# Mutating an antibody Fv against transmembrane protein 256 homolog

The target is transmembrane protein 256 homolog: MAAVASVGQSVFYKIAGVSGFFAVIAGAYGSHAPSLNKPEAVKYKEVMQTGNLYHLVHTIVLLAVPFANKPKLVGGIFVTGMTLFSGSCYVVALAQNRKLGRLAPVGGTLLMAGWLAFLL

The starting Fv, with heavy (HC) and light (LC) chains each numbered sequentially: VH: EVQLVQSGAEVKKPGASVKVSCKASGYTLTDYDMHWVRQAPGQGLEWIGGIEKDNGLTIYRRKFQGRVTMTADTSTSTVYMELSSLRSEDTAVYYCAREKGNGFDYWGQGTLVTVSS VL: DVQVTQSPSSLSASVGDRVTITCRSSQSEVDDFTPLFYSWYLHKPGKAPQLLIYEDSNRASGVPDRFSGSGSGTDFTLTISSLQPEDFATYYCMQADSYFPTFGQGTKVEIK

Predicted structure:
């Protein structure tokens, strides 16, 4: 009972709510944006979809973060990793500029570290 | 009319440095990335590095890291490539090339750099 | 390091022939957080290279429609539908990622 009440008060539960709301918007925009539906933009649309997939998946993971042994560490790593990875994907796709994705590998590494941080 | 005009041929000894210029006209230099590509005799094209339009960030192929410096002078619309510690295998034609649309759409005429003792 | 390999290294062809050159990369599009783009260049001795195809399949300004680019994944193709006398040259593909453009080794197209 106390653990369940503590989860609802967690900042990561609230972050997940906001993040999920924007992830749904980004998915809808990525599907319907005229600039991403041109034949020459196919690769940028794929990047948008990848960024959105990782955004949604790791938003769901934030709902589990309050149950971790070290929730501030795990949640902080995931929020930073999601921002850098999915944020880079979105920026690359929306600006249609391949060079804007150089931080995505750092984001991906942080996401991997976040998963491993559950073991701590 | 977009043009990239490079400095003339150079003959250098091993261990020296060379600085090749590339003057851009017909567009604003800072609107597009600039790259340097070389071709040694009997070899294919080899990308050396580039300078980014917005921030001046330079990215170099690892084999040239530490020996190459690329700079831009926006007041003269000119990009420079300086290659130091020259070796005989650096003998090549050096091109500057503008990047647009993820391809190199305009190229300089080439500058022959010969490194011989 | 990314390796970009063209096939064939050279070919002999006659005017009017259909010519196909393939470009293969060791890096796949599965590094998908940034897109990879391919471009094709024509190079004649004593002249600067000339852009033919950018972003995999788009013809550059002034390039005849006999030149076309296609492909996906790690394999990209330049096709010349009907070879003309001015098309005898060396052709290069280039892969561009978020950091490093990489050229293939080149394909020499010679008159038969």
């Amino acid at each position: 009972m106390a653990a369940v009440a503590s989860v609802g008060q967690s900042v990561f539960y609230k972050i997940a709510g906001v993040s999920g709301f924007f992830a749904v918007i980004a998915g809808a925009y990525g599907s319907h944006a005229p600039s991403l539906n041109k034949p020459e933009a196919v690769k940028y649309k794929e990047v948008m979809q990848t960024g959105n997939l990782y955004h949604l998946v790791h938003t769901i993971v934030l709902l589990a973060v309050p149950f971790a042994n070290k929730p501030k560490l795990v949640g902080g790593i995931f929020v930073t990793g999601m921002t850098l990875f999915s944020g880079s994907c979105y920026v690359v796709a929306l600006a249609q500029n391949r060079k804007l994705g150089r931080l995505a590998p750092v984001g991906g590494t942080l996401l991997m570290a976040g998963w491993l941080a559950f073991l701590l | 009319e977009v043009q990239l005009v490079q400095s003339g041929a150079e003959v250098k000894k091993p261990g020296a440095s060379v600085k090749v210029s590339c003057k851009a006209s017909g567009y604003t230099l800072t609107d597009y990335d600039m790259h340097w590509v070389r071709q040694a005799p009997g070899q294919g094209l080899e990308w050396i590095g580039g300078i980014e339009k917005d921030n001046g960030l330079t990215i170099y192929r690892r084999k040239f890291q530490g020996r190459v410096t690329m700079t831009a002078d926006t007041s003269t619309s000119t990009v420079y490539m300086e290659l130091s510690s020259l070796r005989s295998e650096d003998t090549a034609v050096y091109y500057c090339a503008r990047e647009k649309g993820n391809g190199f759409d305009y190229w300089g005429q080439g500058t022959l750099v010969t490194v011989s003792s | 390091d990314v390796q970009v390999t063209q096939s064939p290294s050279s070919l002999s062809a006659s005017v009017g022939d259909r010519v196909t050159i393939t470009c293969r990369s060791s890096q796949s599009e599965v590094d998908d957080f940034t897109p990879l783009f391919y471009s094709w260049y024509l190079h004649k001795p004593g002249k600067a290279p000339q852009l033919l195809i950018y972003e995999d399949s788009n013809r550059a300004s002034g390039v005849p429609d006999r030149f076309s680019g296609s492909g996906s994944g790690t394999d990209f193709t330049l096709t010349i539908s009907s070879l003309q006398p001015e098309d005898f040259a060396t052709y290069y593909c280039m892969q561009a990622d978020s950091y490093f453009p990489t050229f293939g080794q080149g394909t020499k197209v010679e008159i038969k």

All structures and binding outcomes here are computed predictions, not measurements.

## Step 1: LC F to V at position 33

Q: Does this CDR-L1 mutation undermine what the starting design does well?

A: No, it is predicted to keep pace. LC F33 rests against target F85, A104 and P105, while valine meets F85 and C89. This nonpolar patch seems to accept either hydrophobic side chain. The starting design remains the template, the best design so far.

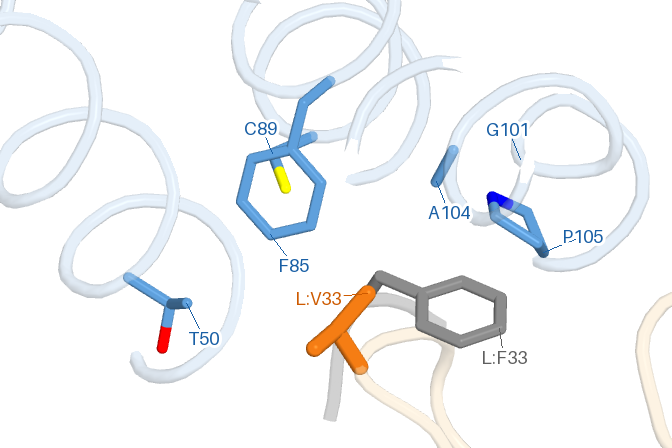
LC F to V at position 33, old side chain gray and new orange, with target T50, F85, C89, G101, A104 and P105 in blue. In every panel, a dashed line is a polar contact in that particular model; the text goes by what most predictions agree on, which may be fewer bonds.

## Step 2: LC D to N at position 56

Q: What is this CDR-L2 mutation's predicted effect on binding?

A: Improvement. A salt bridge to target K43 fades to a glancing contact, and the pose shifts. HC N102 gains a hydrogen bond to target Y44, and LC F33 moves from target A104 and P105 to G108. The new fit may outweigh the lost bridge. This becomes the template.

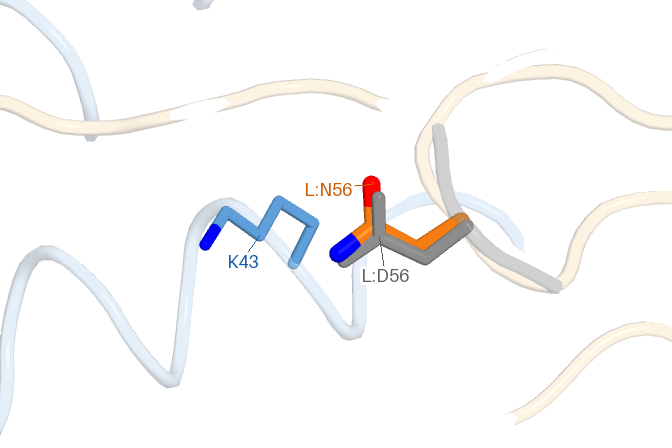
LC D to N at position 56 with target K43, the old binder overlaid on the new pose.

## Step 3: HC E to Y at position 52, LC E to W at position 29

Q: Any binding penalty from these CDR-H2 and CDR-L1 mutations?

A: Yes, a large predicted penalty. HC E52 and LC E29 form salt bridges with target R102 and K43, respectively. Tyrosine contacts target K99 and hydrogen-bonds to R102, and tryptophan meets target M112, but neither offers a charge. Lost charge pairing is the likely cause, though neither mutation is isolated. The template stays.

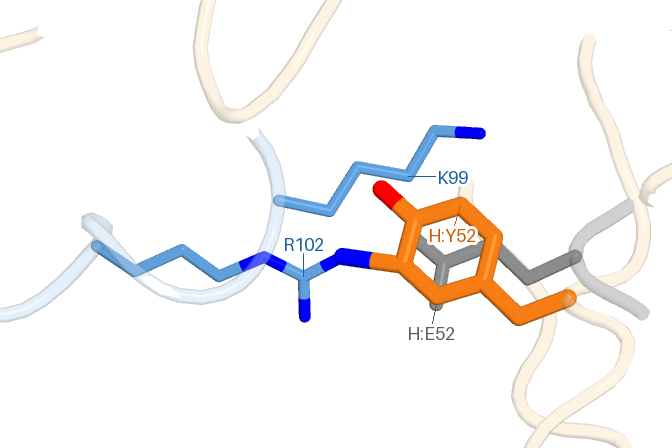
HC E to Y at position 52, with target K99 and R102.

## Step 4: LC S to G at position 98, LC Y to T at position 99

Q: How do these CDR-L3 mutations affect binding strength?

A: Predicted strength falls sharply. In the template, LC S98 hydrogen-bonds with target R98, G101 and R102, and LC Y99 leans on R102. The variant cannot be placed reliably, so its contacts are unknown. Glycine may loosen the loop, but either mutation could contribute. Both are dropped.

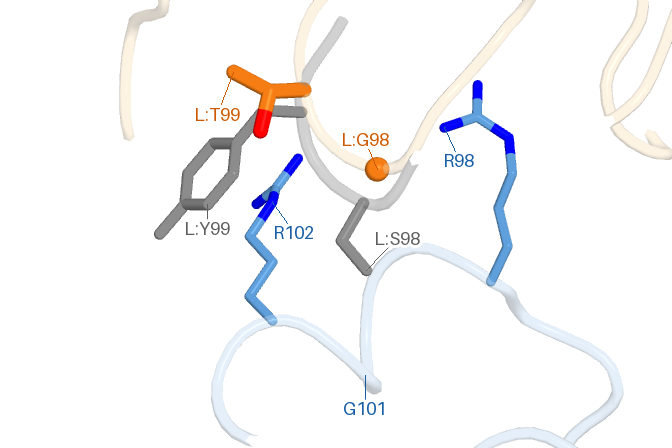
LC S to G at position 98 and Y to T at position 99, with target R98, G101 and R102.

## Step 5: LC S to P at position 98

Q: Does proline here make the Fv bind better?

A: No, predicted binding stays about the same. Lacking serine's hydroxyl, proline loses the hydrogen bonds to the backbone of target R98 and G101. It nestles against target G101 and R102 and keeps its backbone bond to R102, which may compensate. The template is unchanged.

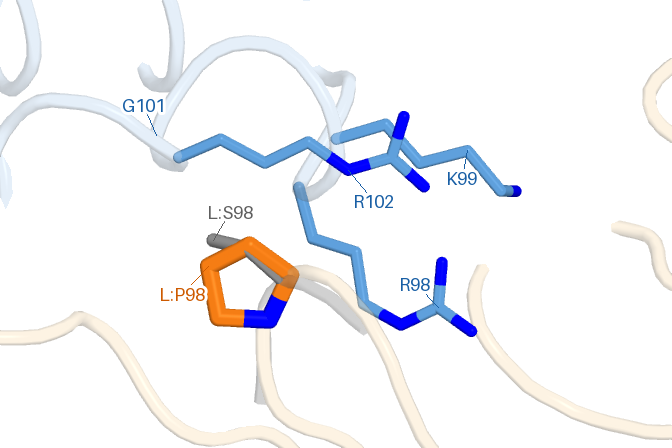
LC S to P at position 98, with target R98, K99, G101 and R102.

## Step 6: LC P to F at position 35, LC S to P at position 98

Q: Do these CDR-L1 and CDR-L3 mutations reduce affinity?

A: No, predicted affinity increases. LC P35 contacts target V47, whereas phenylalanine reaches V47, C89, V92, G101 and A104. LC P98 sits as in step 5, LC Y99 gains a hydrogen bond to the target R102 backbone, and LC L36 loses its bond to target K43.

Since LC P98 alone changes little, the gain probably comes from the aromatic ring filling a nonpolar hollow. Both mutations enter the template.

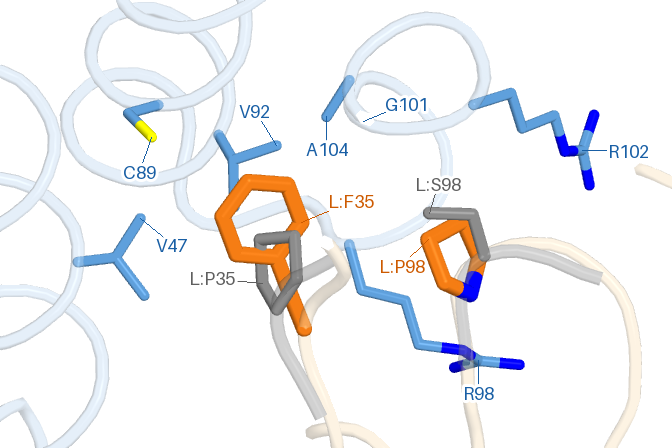
LC P to F at position 35 and S to P at position 98, with target V47, C89, V92, R98, G101, R102 and A104.

## Step 7: LC A to E at position 96, LC P to S at position 98

Q: Does this CDR-L3 pair undermine the template's strengths?

A: Yes, predicted binding suffers. LC E96 keeps alanine's contact with target R98 and adds a salt bridge. Serine regains a hydrogen bond to that arginine's backbone, while LC Y99 loses its bond to target R102. These contacts do not clearly explain the decline, though HC E99 already pairs with target R98, so another acid may add little. Neither mutation is kept.

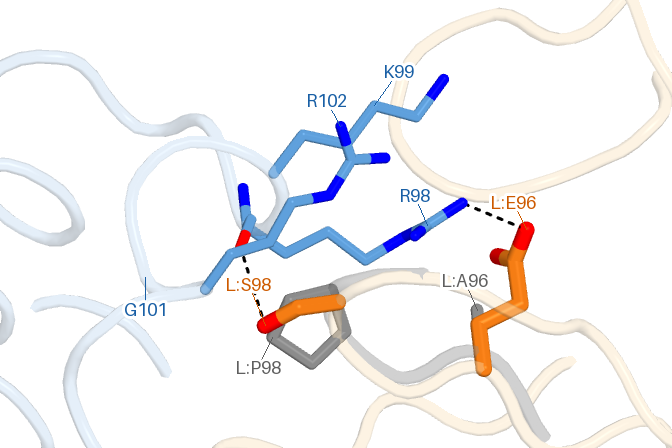
LC A to E at position 96 and P to S at position 98, with target R98, K99, G101 and R102.

## Step 8: HC D to S at position 33, HC L to I at position 57

Q: Briefly, what is the predicted binding consequence of these CDR-H1 and CDR-H2 mutations?

A: Steep decline. HC D33 forms a salt bridge with target K99, while HC L57 only grazes target R102. No dependable pose emerges for the variant. Losing the bridge is a plausible cause, but isoleucine's different branching may also matter. The template stands.

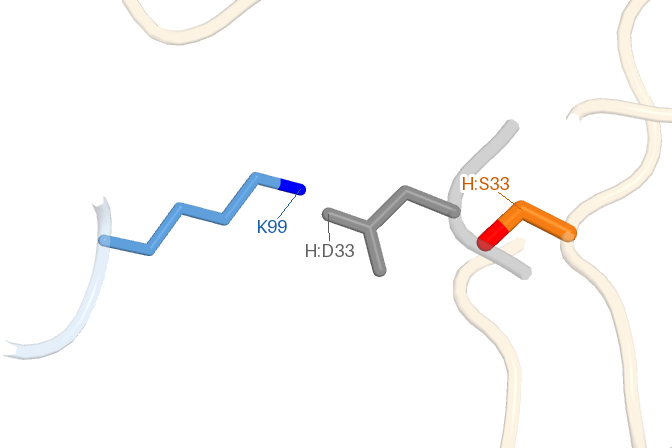
HC D to S at position 33, with target K99.

## Step 9: LC D to L at position 31

Q: Any binding cost to this CDR-L1 mutation?

A: Yes, a predicted penalty. LC D31 has no lasting target contact, and leucine gains one with target M112, so contacts do not explain the result. Aspartate may support the loop's shape or attract the basic site from a distance. It is retained.

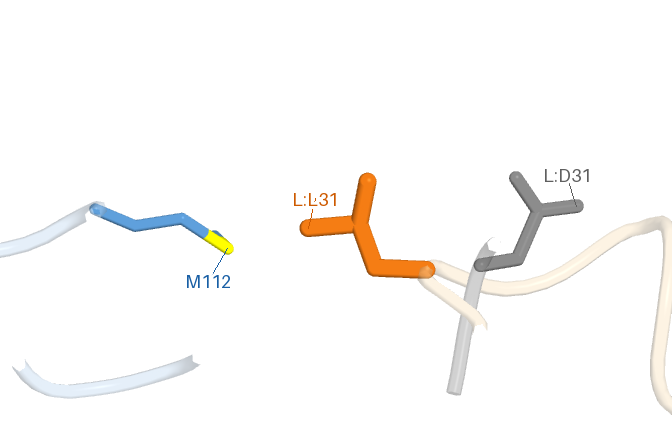
LC D to L at position 31, with target M112.

## Step 10: LC Y to T at position 99

Q: What does this mutation alone do to binding strength?

A: Modelled strength is essentially unaffected. Tyrosine lies against target R102 and hydrogen-bonds to its backbone, and threonine also hydrogen-bonds to R102. The ring seems dispensable, which casts suspicion on glycine in step 4, although that template differs. LC Y99 stays.

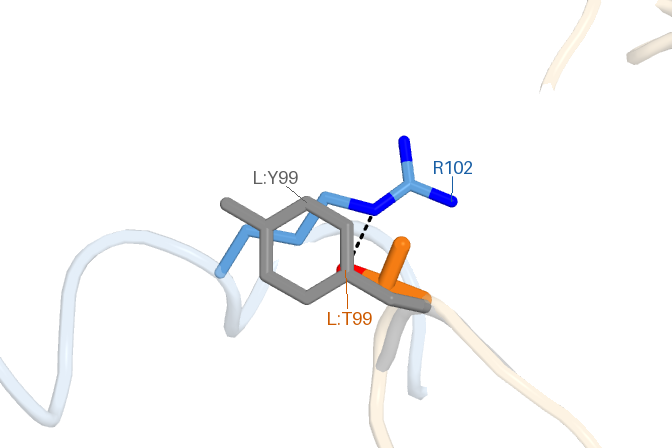
LC Y to T at position 99, with target R102.

## Step 11: LC L to E at position 36

Q: Does this CDR-L1 mutation improve binding?

A: No, predicted binding is far worse. LC L36 only brushes target K43, yet the glutamate variant has no trustworthy pose. Leucine may brace the loop carrying LC F35 and F37, a role a charged side chain would fill poorly. The template keeps leucine.

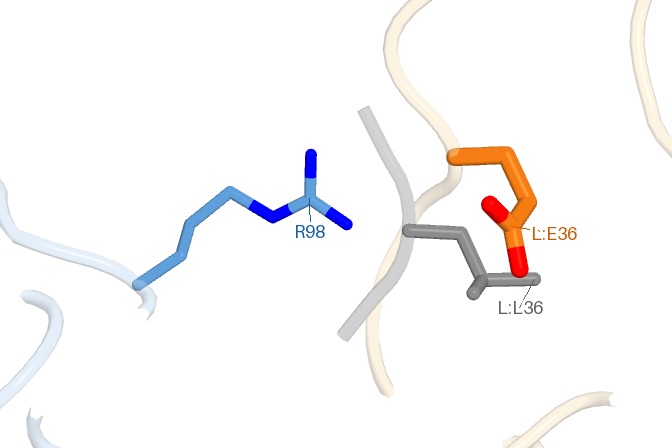
LC L to E at position 36, with target R98.

## Step 12: HC E to W at position 52, LC E to Y at position 29

Q: Does this pair lower affinity?

A: Yes, computed affinity drops greatly. The salt bridges to target R102 and K43 both vanish. Tryptophan rests on target K99 and R102, and tyrosine finds no stable partner. As in step 3, aromatic bulk seems a poor substitute for the two charges. The pair is discarded.

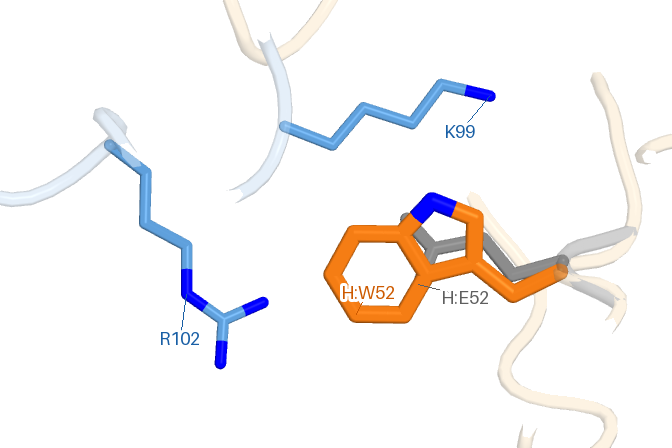
HC E to W at position 52, with target K99 and R102.

## Step 13: HC E to D at position 52, LC Y to N at position 54

Q: Do these CDR-H2 and framework mutations undermine what the template does well?

A: Yes, severely, by prediction. HC D52 loses the salt bridge to target R102 and merely skims K99, while LC N54 loses tyrosine's faint contact with target E40. CDR-L1 contacts change too: LC T34 gains some, but LC E29 loses target K43 and LC F33 leaves target F85 and G108. Aspartate may be too short, though the framework mutation could share the blame. Neither is adopted.

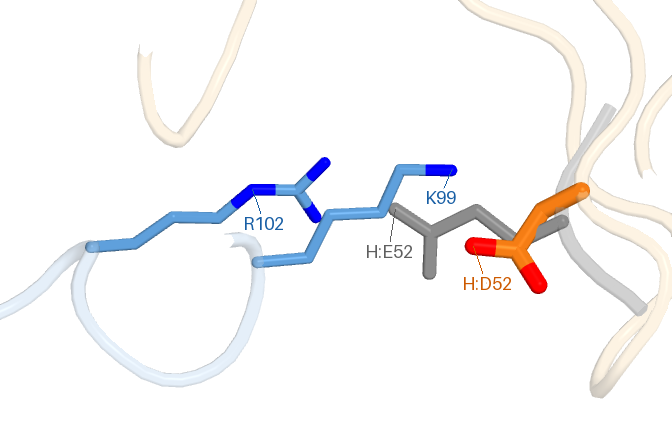
HC E to D at position 52, with target K99 and R102.

## Step 14: HC N to S at position 102

Q: Which word sums up this CDR-H3 mutation's predicted effect on binding?

A: Improvement. Asparagine hydrogen-bonds to target Y44 and R98 and presses against R98. Serine keeps only the hydrogen bond to R98, while the LC L36 backbone regains its bond to target K43. The smaller polar side chain may let the loops settle more comfortably. This becomes the template.

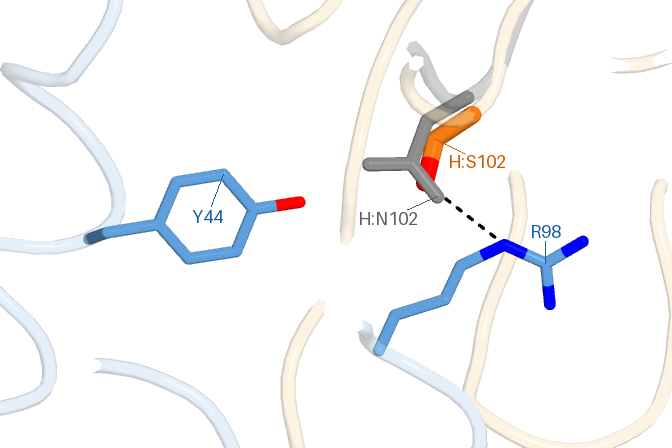
HC N to S at position 102, with target Y44 and R98.

## Step 15: LC F to Y at position 37

Q: Any binding penalty from this CDR-L1 mutation?

A: Yes, a heavy one is predicted. LC F37 sits against target K43, Y44 and R98, and with tyrosine no convincing complex is found. The added hydroxyl may lack room or a hydrogen-bond partner. Phenylalanine stays.

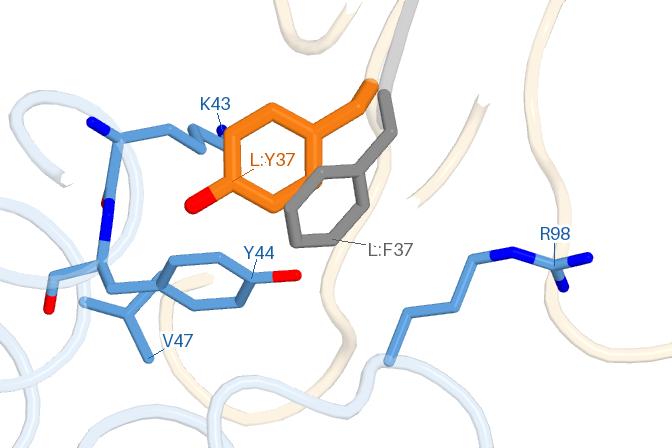
LC F to Y at position 37, overlaid on the earlier design's pose, with target K43, Y44, V47 and R98.

## The final design

The best design comes from step 14 and is predicted to bind far better than the start. It carries LC P to F at position 35, LC D to N at position 56, LC S to P at position 98 and HC N to S at position 102.

Its sequence: VH: EVQLVQSGAEVKKPGASVKVSCKASGYTLTDYDMHWVRQAPGQGLEWIGGIEKDNGLTIYRRKFQGRVTMTADTSTSTVYMELSSLRSEDTAVYYCAREKGSGFDYWGQGTLVTVSS VL: DVQVTQSPSSLSASVGDRVTITCRSSQSEVDDFTFLFYSWYLHKPGKAPQLLIYENSNRASGVPDRFSGSGSGTDFTLTISSLQPEDFATYYCMQADPYFPTFGQGTKVEIK

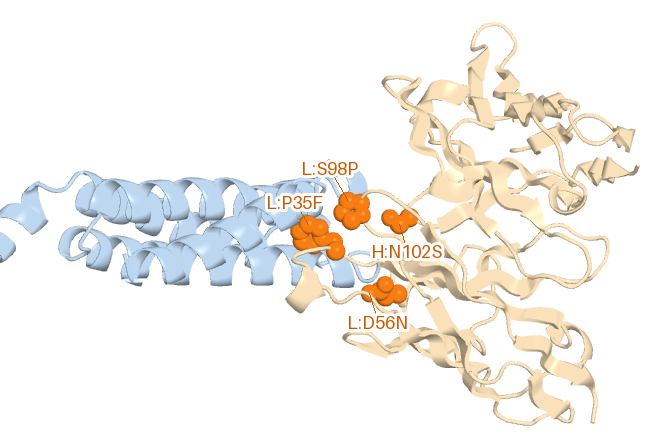
The whole final complex, target pale blue and binder pale orange, with side chains that differ from the start as orange spheres.

## What this target wants from a binder

The predictions favor acids facing the target's basic residues: HC D33 for K99, HC E52 for R102, HC E99 for R98 and K99, and LC E29 for K43. They also favor hydrophobic CDR-L1 side chains, with LC F35 near target V47, C89 and V92, LC F37 against target Y44 and R98, and phenylalanine or valine at LC 33 near target F85.

Small, polar HC S102 and neutral LC N56 are preferred. CDR-L3 holds target R98 and R102 through the backbone of LC 97 and 98, tolerating serine or proline at LC 98 and tyrosine or threonine at LC 99.

The predictions disfavor leucine at LC 31, glutamate at LC 36 and tyrosine at LC 37. Paired mutations also caution against replacing HC D33, HC E52 or LC E29, and against glutamate at LC 96 or glycine at LC 98. An added contact, even a salt bridge, does not ensure better predicted binding.